Target, a bacterial pyridoxamine 5'-phosphate oxidase N-terminal domain-containing protein: MKPDPIRETTDEARALARQLLDEARHASLGTLDPQTGVPLVTRIALQTDADGAPLALLSGLAAHSRALAADPRAGLLIAAEPARGDAMTHARLSILGRAVPAAPHEERRARWLARDPKAKVYLDLPDFRFWRIEPISGLLNAGFGQAFRLQPADMLKPPAK

Starting design, an 85-residue minibinder: MSAKDRENDRRVAIIVARLKKMKKKVLKEIEEPGGFTKEGKEEFALEKFDEMLPAYSNVLAELSAARLERIEAAKRELAKEVRNA

Predicted starting complex, target first:
């Protein structure tokens, strides 16, 4: 049996994964088309909830919202905006998770608007909804041939005392 | 007309309604005397519509060219209404 090239996490890998999440403003979202079961991948607005979980802001008119309502399994790819050149060498984080609707309480609204003030033009429109993507597992590619398997705790912040 | 066609016509109608809601917000923002020319009002409205529409980019990508033109035409007409307000 060949050795597993994916490593157990380290403090540096956790820090990089959390940094990618915290700095993210967009991601690729994978959802399951309810008619065919085939994955749909879309570019979406993404930030984090207060505990560090991915938080998406989606229009209910879009196919990915209908997909999540039918089957909450979701994949995310988070990467820095690639510079020109070989994007396969840049750090990126893949997350497997489950999407749940997230109430638009004031903390979520305020946090989102502080990081993206332009969202004020659409955030309160009736068809827009927050979705929290609760992580199941992560794969961090740190670049330079280094890949790490992450658990939810490696991506979320610890609870406050 | 297919179920998909009816759904897409509804998506167009909803997006146009959101542009109309944005028009109302724009009109409140330009009420200040001496703040805008007619051309400036129109340009400001178009800027605000173009700030909002990318939030629908995943919906727009699913629509036919004819439906996209209906949205674009509505955007232009709403901006002219702001110009002439």
């Amino acid at each position: 049996m060949k050795p597993d090239p994916i490593r157990e996490t380290t403090d540096e890998a956790r820090a990089l994964a959390r940094q990618l999440l915290d700095e993210a403003r967009h991601a690729s979202l994978g959802t399951l088309d309810p008619q065919t079961g085939v994955p749909l991948v879309t570019r979406i607005a993404l930030q984090t909830d207060a505990d560090g979980a991915p938080l998406a802001l989606l229009s209910g008119l879009a196919a990915h919202s209908r997909a999540l309502a039918a089957d909450p399994r979701a994949g995310l790819l988070i990467a820095a905006e690639p510079a020109r050149g070989d994007a396969m060498t840049h750090a990126r984080l893949s997350i497997l998770g489950r999407a749940v609707p997230a109430a638009p309480h004031e903390e979520r609204r305020a946090r989102w608007l502080a990081r993206d003030p332009k969202a004020k033009v659409y955030l309160d429109l009736p068809d827009f909804r927050f979705w929290r993507i609760e992580p199941i597992s992560g794969l961090l590619n740190a670049g330079f041939g280094q890949a790490f398997r992450l658990q939810p705790a490696d991506m979320l912040k610890p609870p406050a005392k | 007309m297919s179920a998909k066609d009816r759904e897409n016509d509804r998506r167009v109608a909803i997006i146009v309604a959101r542009l109309k809601k944005m028009k109302k917000k724009v009109l409140k923002e330009i009420e200040e005397p001496g703040g805008f020319t007619k051309e400036g009002k129109e340009e400001f409205a178009l800027e605000k519509f173009d700030e909002m529409l990318p939030a629908y980019s995943n919906v727009l990508a699913e629509l036919s060219a004819a439906r996209l033109e209906r949205i674009e035409a509505a955007k232009r007409e709403l901006a002219k209404e702001v110009r002439n307000a």

The site on the target included two loop segments, L61–A62 and L125–D127. Around them lay the strand residues T42, R43, S59 and F128 and the helical residues A63, H64, R66, K118, K120, V121 and Y122. The surface was largely nonpolar, with D127 providing an acidic group and several basic residues nearby.

The starting binder met this site with two helices. Helix 1 ran from target R66 past L61 to L125 and V121, while helix 2 touched, among others, target Y122, F128, L61 and H64. All structures and binding changes described here were computed, not observed experimentally.

## Mutant 1: R18I

In silico, the affinity of R18I declined relative to the starting design. On binder helix 1, R18 had formed a salt bridge with target D127 and rested against L125 and P126. Isoleucine kept only the L125 contact. Its side chain cannot donate a hydrogen bond, so the loss of a polar partner for D127 was a likely cause.

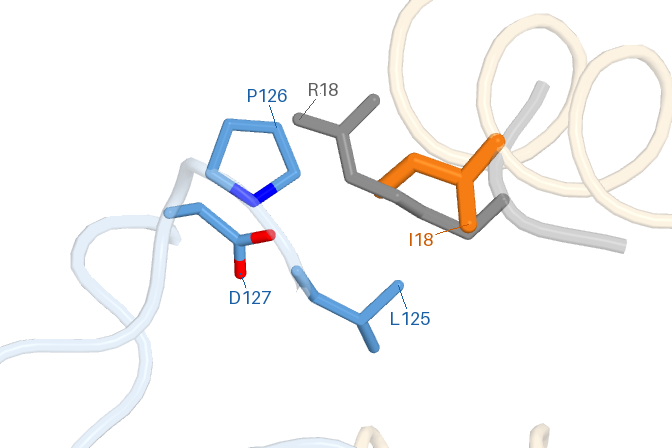
R18I beside target L125, P126 and D127, with the old side chain in gray, the new one in orange and target residues in blue. Here and below, any dashes link polar atoms that lie close in one sampled model; the text counts only contacts that most of the models share.

## Mutant 2: K21F

For K21F, predicted affinity was essentially flat, and the edit was not kept. Lysine and phenylalanine at this helix 1 position both lay against target L125. Binder M52 gained a contact with target V121, but neither this nor the aromatic ring brought an evident net benefit.

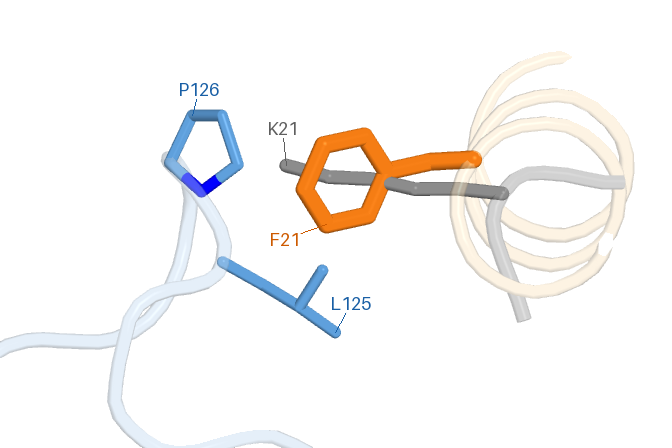
K21F shown with target L125 and P126.

## Mutant 3: Y56M

Predicted affinity for Y56M went down sharply. On binder helix 2, Y56 had contacted target S59, L61, D127 and F128 and formed a hydrogen bond to D127. Methionine could not be placed reliably, leaving its contacts unknown. The loss probably reflected removal of a ring that combined broad packing with a polar tip.

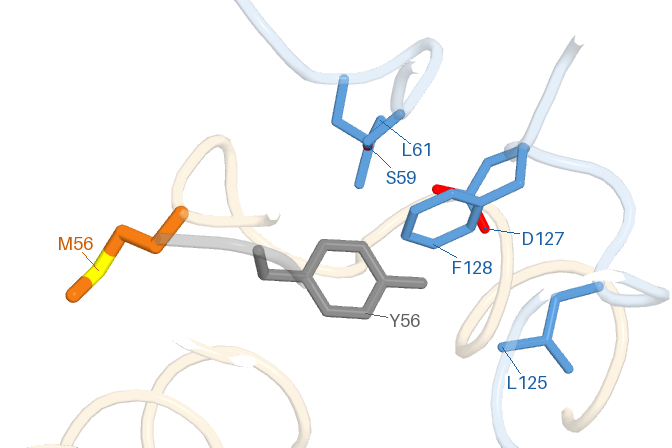
Y56M shown with target S59, L61, L125, D127 and F128.

## Mutant 4: V59F

Swapped into the starting design, V59F impaired predicted binding. The binder's V59, on helix 2, had sat against the target loop residues L61 and A62. The position of the phenylalanine was uncertain, although a plausible reading was that a space suited to valine could not take a large ring.

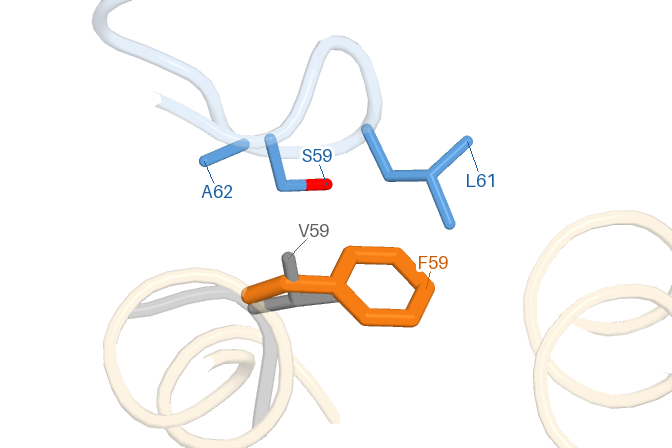
V59F shown with target S59, L61 and A62.

## Mutant 5: R18N

Modelled in complex with the target, R18N appeared to bind more strongly, and it became the current lead. Asparagine gave up the contact with target P126, retained L125 and replaced the salt bridge to D127 with a hydrogen bond. Taken with R18I, this suggested that binder position 18 benefited from a polar link to D127 but did not need a charge. A shorter side chain may also have lost less freedom on binding.

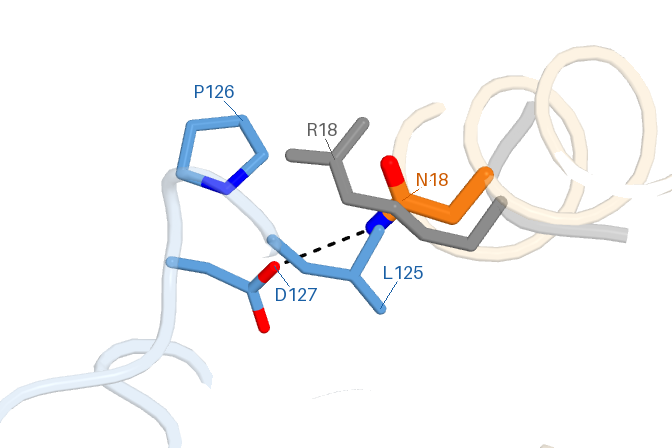
R18N shown with target L125, P126 and D127.

## Mutant 6: A55Y

The computed affinity of A55Y fell below that of the current lead. Binder A55, on helix 2, had touched both Y122 and F128 of the target, whereas tyrosine touched only Y122. The methyl group apparently fitted against this aromatic pair in a way that the larger side chain could not.

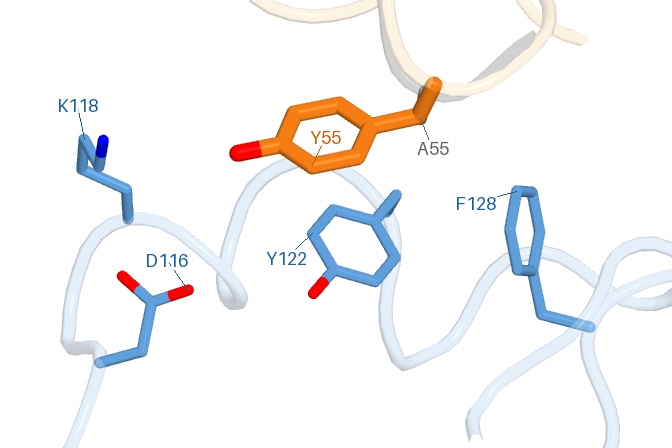
A55Y shown with target D116, K118, Y122 and F128.

## Mutant 7: I15T

I15T registered a drop in predicted affinity. In the current lead, I15 on helix 1 packed against target L61, which threonine only grazed. Binder Y56 picked up a contact with target L125, but this seemingly did not compensate for covering a hydrophobic leucine with a smaller, more polar residue.

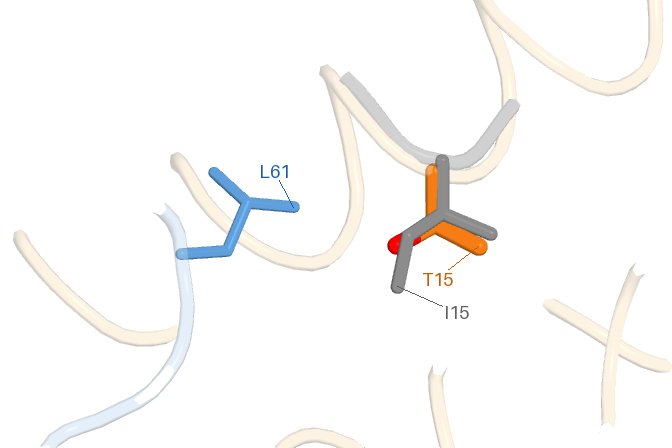
I15T shown with target L61.

## Mutant 8: Y56W

Predicted affinity for Y56W went down. Tryptophan preserved the hydrogen bond to target D127 and the contact with F128, and it also reached L125. It lost the packing that tyrosine had made with target S59, L61 and D127. An aromatic hydrogen-bond donor therefore seemed insufficient unless its shape also matched the site.

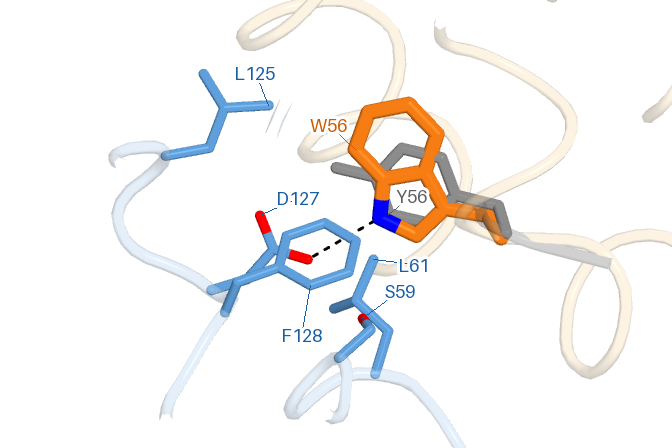
Y56W shown with target S59, L61, L125, D127 and F128.

## Mutant 9: Y56L

Introduced into the current lead, Y56L severely impaired modelled binding. Leucine touched only target F128 and offered no hydrogen bond to D127. Elsewhere, target L125 gained a contact with binder K21 and lost one with binder M52. Both non-aromatic replacements of Y56 had cost more than tryptophan, which suggested that the ring, the hydrogen bond or both mattered greatly.

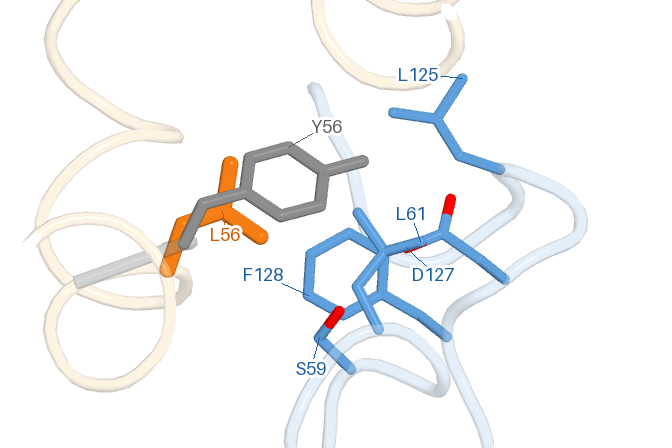
Y56L shown with target S59, L61, L125, D127 and F128.

## Mutant 10: K21L

In the modelled complex, K21L appeared to be a stronger binder, and the edit joined R18N in the current lead. Binder K21 had only brushed target P126 in the preceding lead, whereas leucine packed against it. Binder Y56 also gained a contact with target L125. Because phenylalanine had made little difference, albeit before R18N was present, the benefit may have depended on leucine's shape as well as its hydrophobicity.

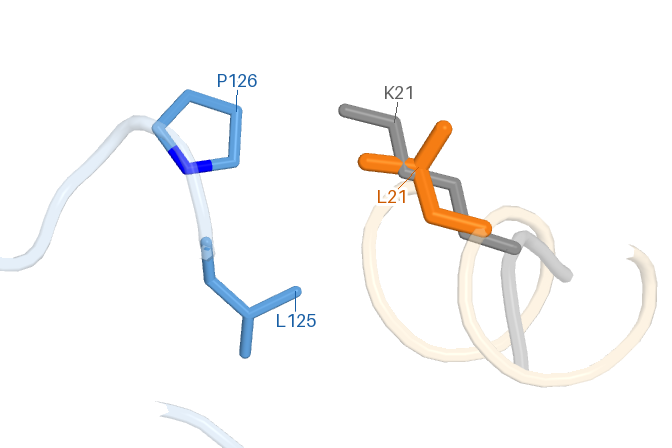
K21L shown with target L125 and P126.

## Mutant 11: M52F

In silico, the affinity of M52F declined steeply relative to the current lead. At this helix 2 position, phenylalanine kept methionine's contacts with target V121 and L125 and added Y122. However, binder L21 lost target P126, binder E51 lost target V121, and binder Y56 lost target L125. The rigid ring may have made room for itself at the expense of the surrounding interface.

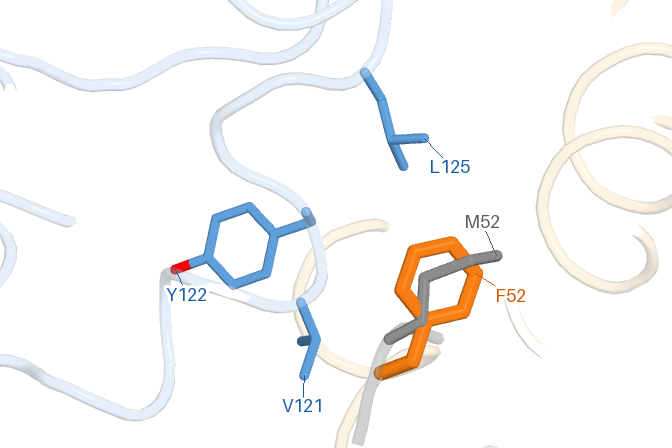
M52F shown with target V121, Y122 and L125.

## Mutant 12: E51I

E51I registered a rise in predicted affinity and was carried forward with R18N+K21L. On binder helix 2, glutamate had contacted only target V121, while isoleucine reached K118 and Y122 as well. A branched hydrocarbon probably suited the valine, the tyrosine ring and the aliphatic part of the lysine better than a carboxylate did. The gain came even though binder Y56 lost its contact with target L125.

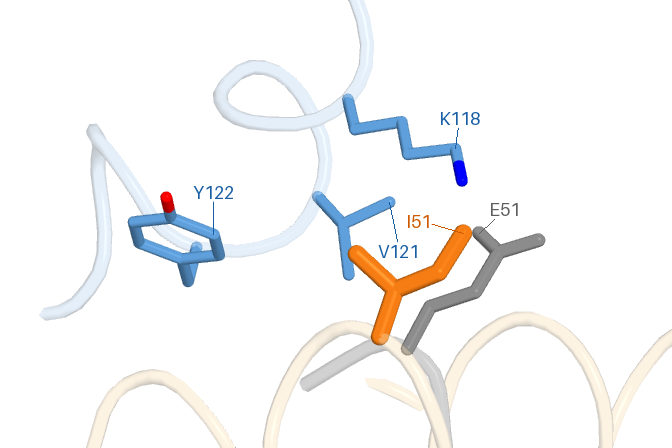
E51I shown with target K118, V121 and Y122.

## Mutant 13: V59W

Predicted affinity for V59W fell by a wide margin. Valine had fitted against target L61 and A62, and no dependable placement emerged for tryptophan, so its contacts could not explain the result. Together with the milder loss for V59F, the outcome was consistent with limited room beside this loop.

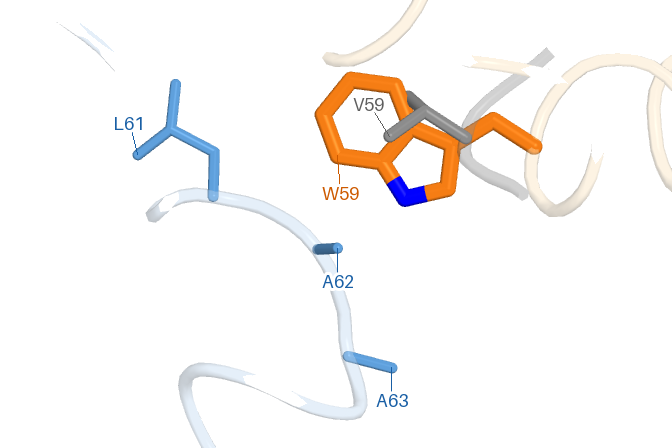
V59W shown with target L61, A62 and A63.

## Mutant 14: A55I

Placed in the current lead, A55I greatly weakened computed binding. Isoleucine touched target Y122 and F128 just as alanine had, so the contacts alone did not account for the loss. Its branched bulk may have crowded the two rings or held helix 2 away from the target.

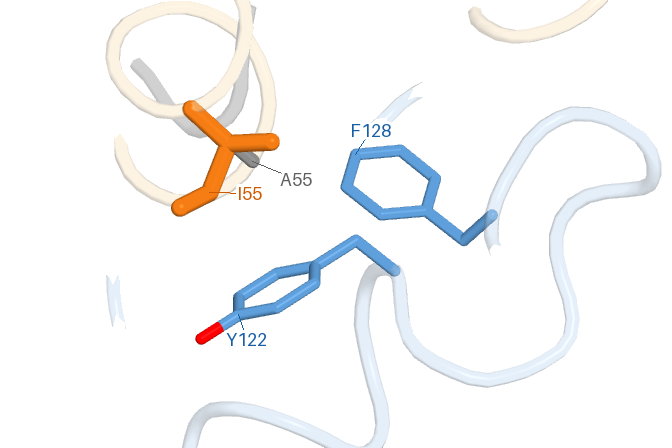
A55I shown with target Y122 and F128.

## Mutant 15: A55F

Modelled with the target, A55F appeared to be a much weaker binder. Contacts with target Y122 and F128 again persisted and offered no direct explanation. Tyrosine, isoleucine and phenylalanine had all fared worse than alanine, which pointed to size as the likely constraint at binder position 55.

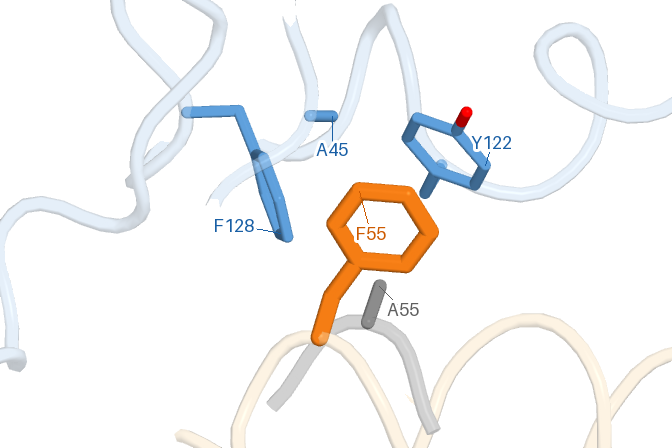
A55F shown with target A45, Y122 and F128.

## Mutant 16: M52F

With E51I now present, the computed affinity of M52F again fell far below that of the current lead. Methionine and phenylalanine each contacted only target L125 in this background, but binder I51 lost its contact with target Y122. In both backgrounds, then, the ring cost the adjacent binder residue a contact, suggesting that flexible methionine was easier to accommodate.

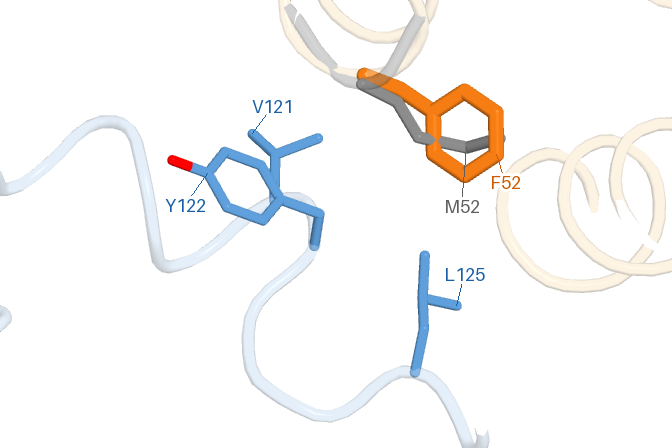
M52F shown with target V121, Y122 and L125.

## Mutant 17: M22L

For M22L, predicted affinity was up, and the edit was kept. Both side chains at this helix 1 position lay against target V121, so the contacts did not reveal the reason. Leucine favors helices and has fewer rotatable bonds than methionine, and it may have presented a better-ordered nonpolar surface.

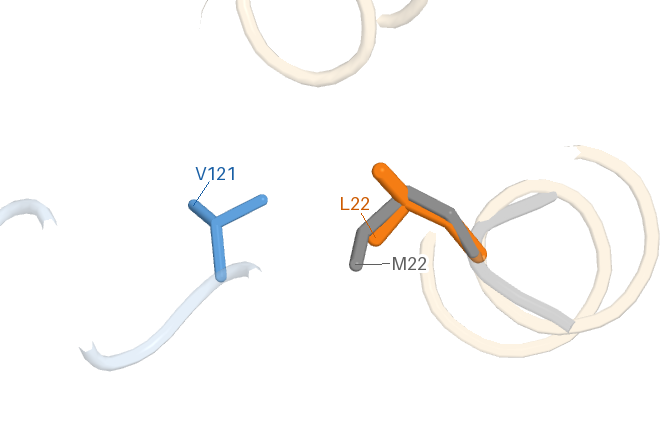
M22L shown with target V121.

## Final design

The best design overall carried R18N+K21L+M22L+E51I: MSAKDRENDRRVAIIVANLKLLKKKVLKEIEEPGGFTKEGKEEFALEKFDIMLPAYSNVLAELSAARLERIEAAKRELAKEVRNA

Its predicted binding was far better than that of the starting design, and its interface was modelled with confidence.

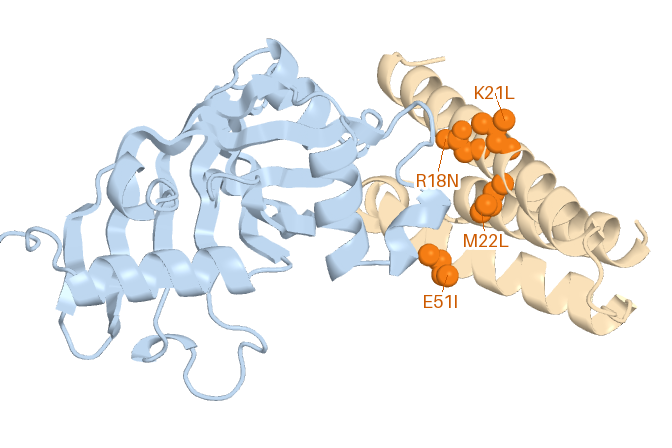
The whole final complex, with the target in pale blue, the binder in pale orange and the side chains of R18N+K21L+M22L+E51I as orange spheres.

## What the predictions favored

On binder helix 2, the predictions favored tyrosine at position 56, where it spanned target S59, L61 and F128 and hydrogen-bonded to D127. Around it, they preferred a small alanine at 55 against target Y122 and F128, a compact valine at 59 against target L61 and A62, and a flexible methionine at 52 against target L125. At binder position 51, nonpolar isoleucine was preferred to glutamate beside target K118, V121 and Y122.

On helix 1, they favored a short hydrogen-bond donor, asparagine, at 18 for target D127, flanked by aliphatic residues: isoleucine at 15 for target L61, leucine at 21 for target L125 and P126, and leucine at 22 for target V121. In the final model, binder I14 also covered target L61, and binder R11, K25 and N58 hydrogen-bonded to the backbone of target L61, K120 and R43, respectively, although these positions were never varied.

The edits to avoid were larger side chains at binder position 55, aromatic rings at 52 or 59, replacement of Y56, a smaller polar residue at 15 and a purely nonpolar one at 18. Overall, the predictions favored moderately sized hydrophobic residues around a closely fitted tyrosine, with polar partners retained for target D127.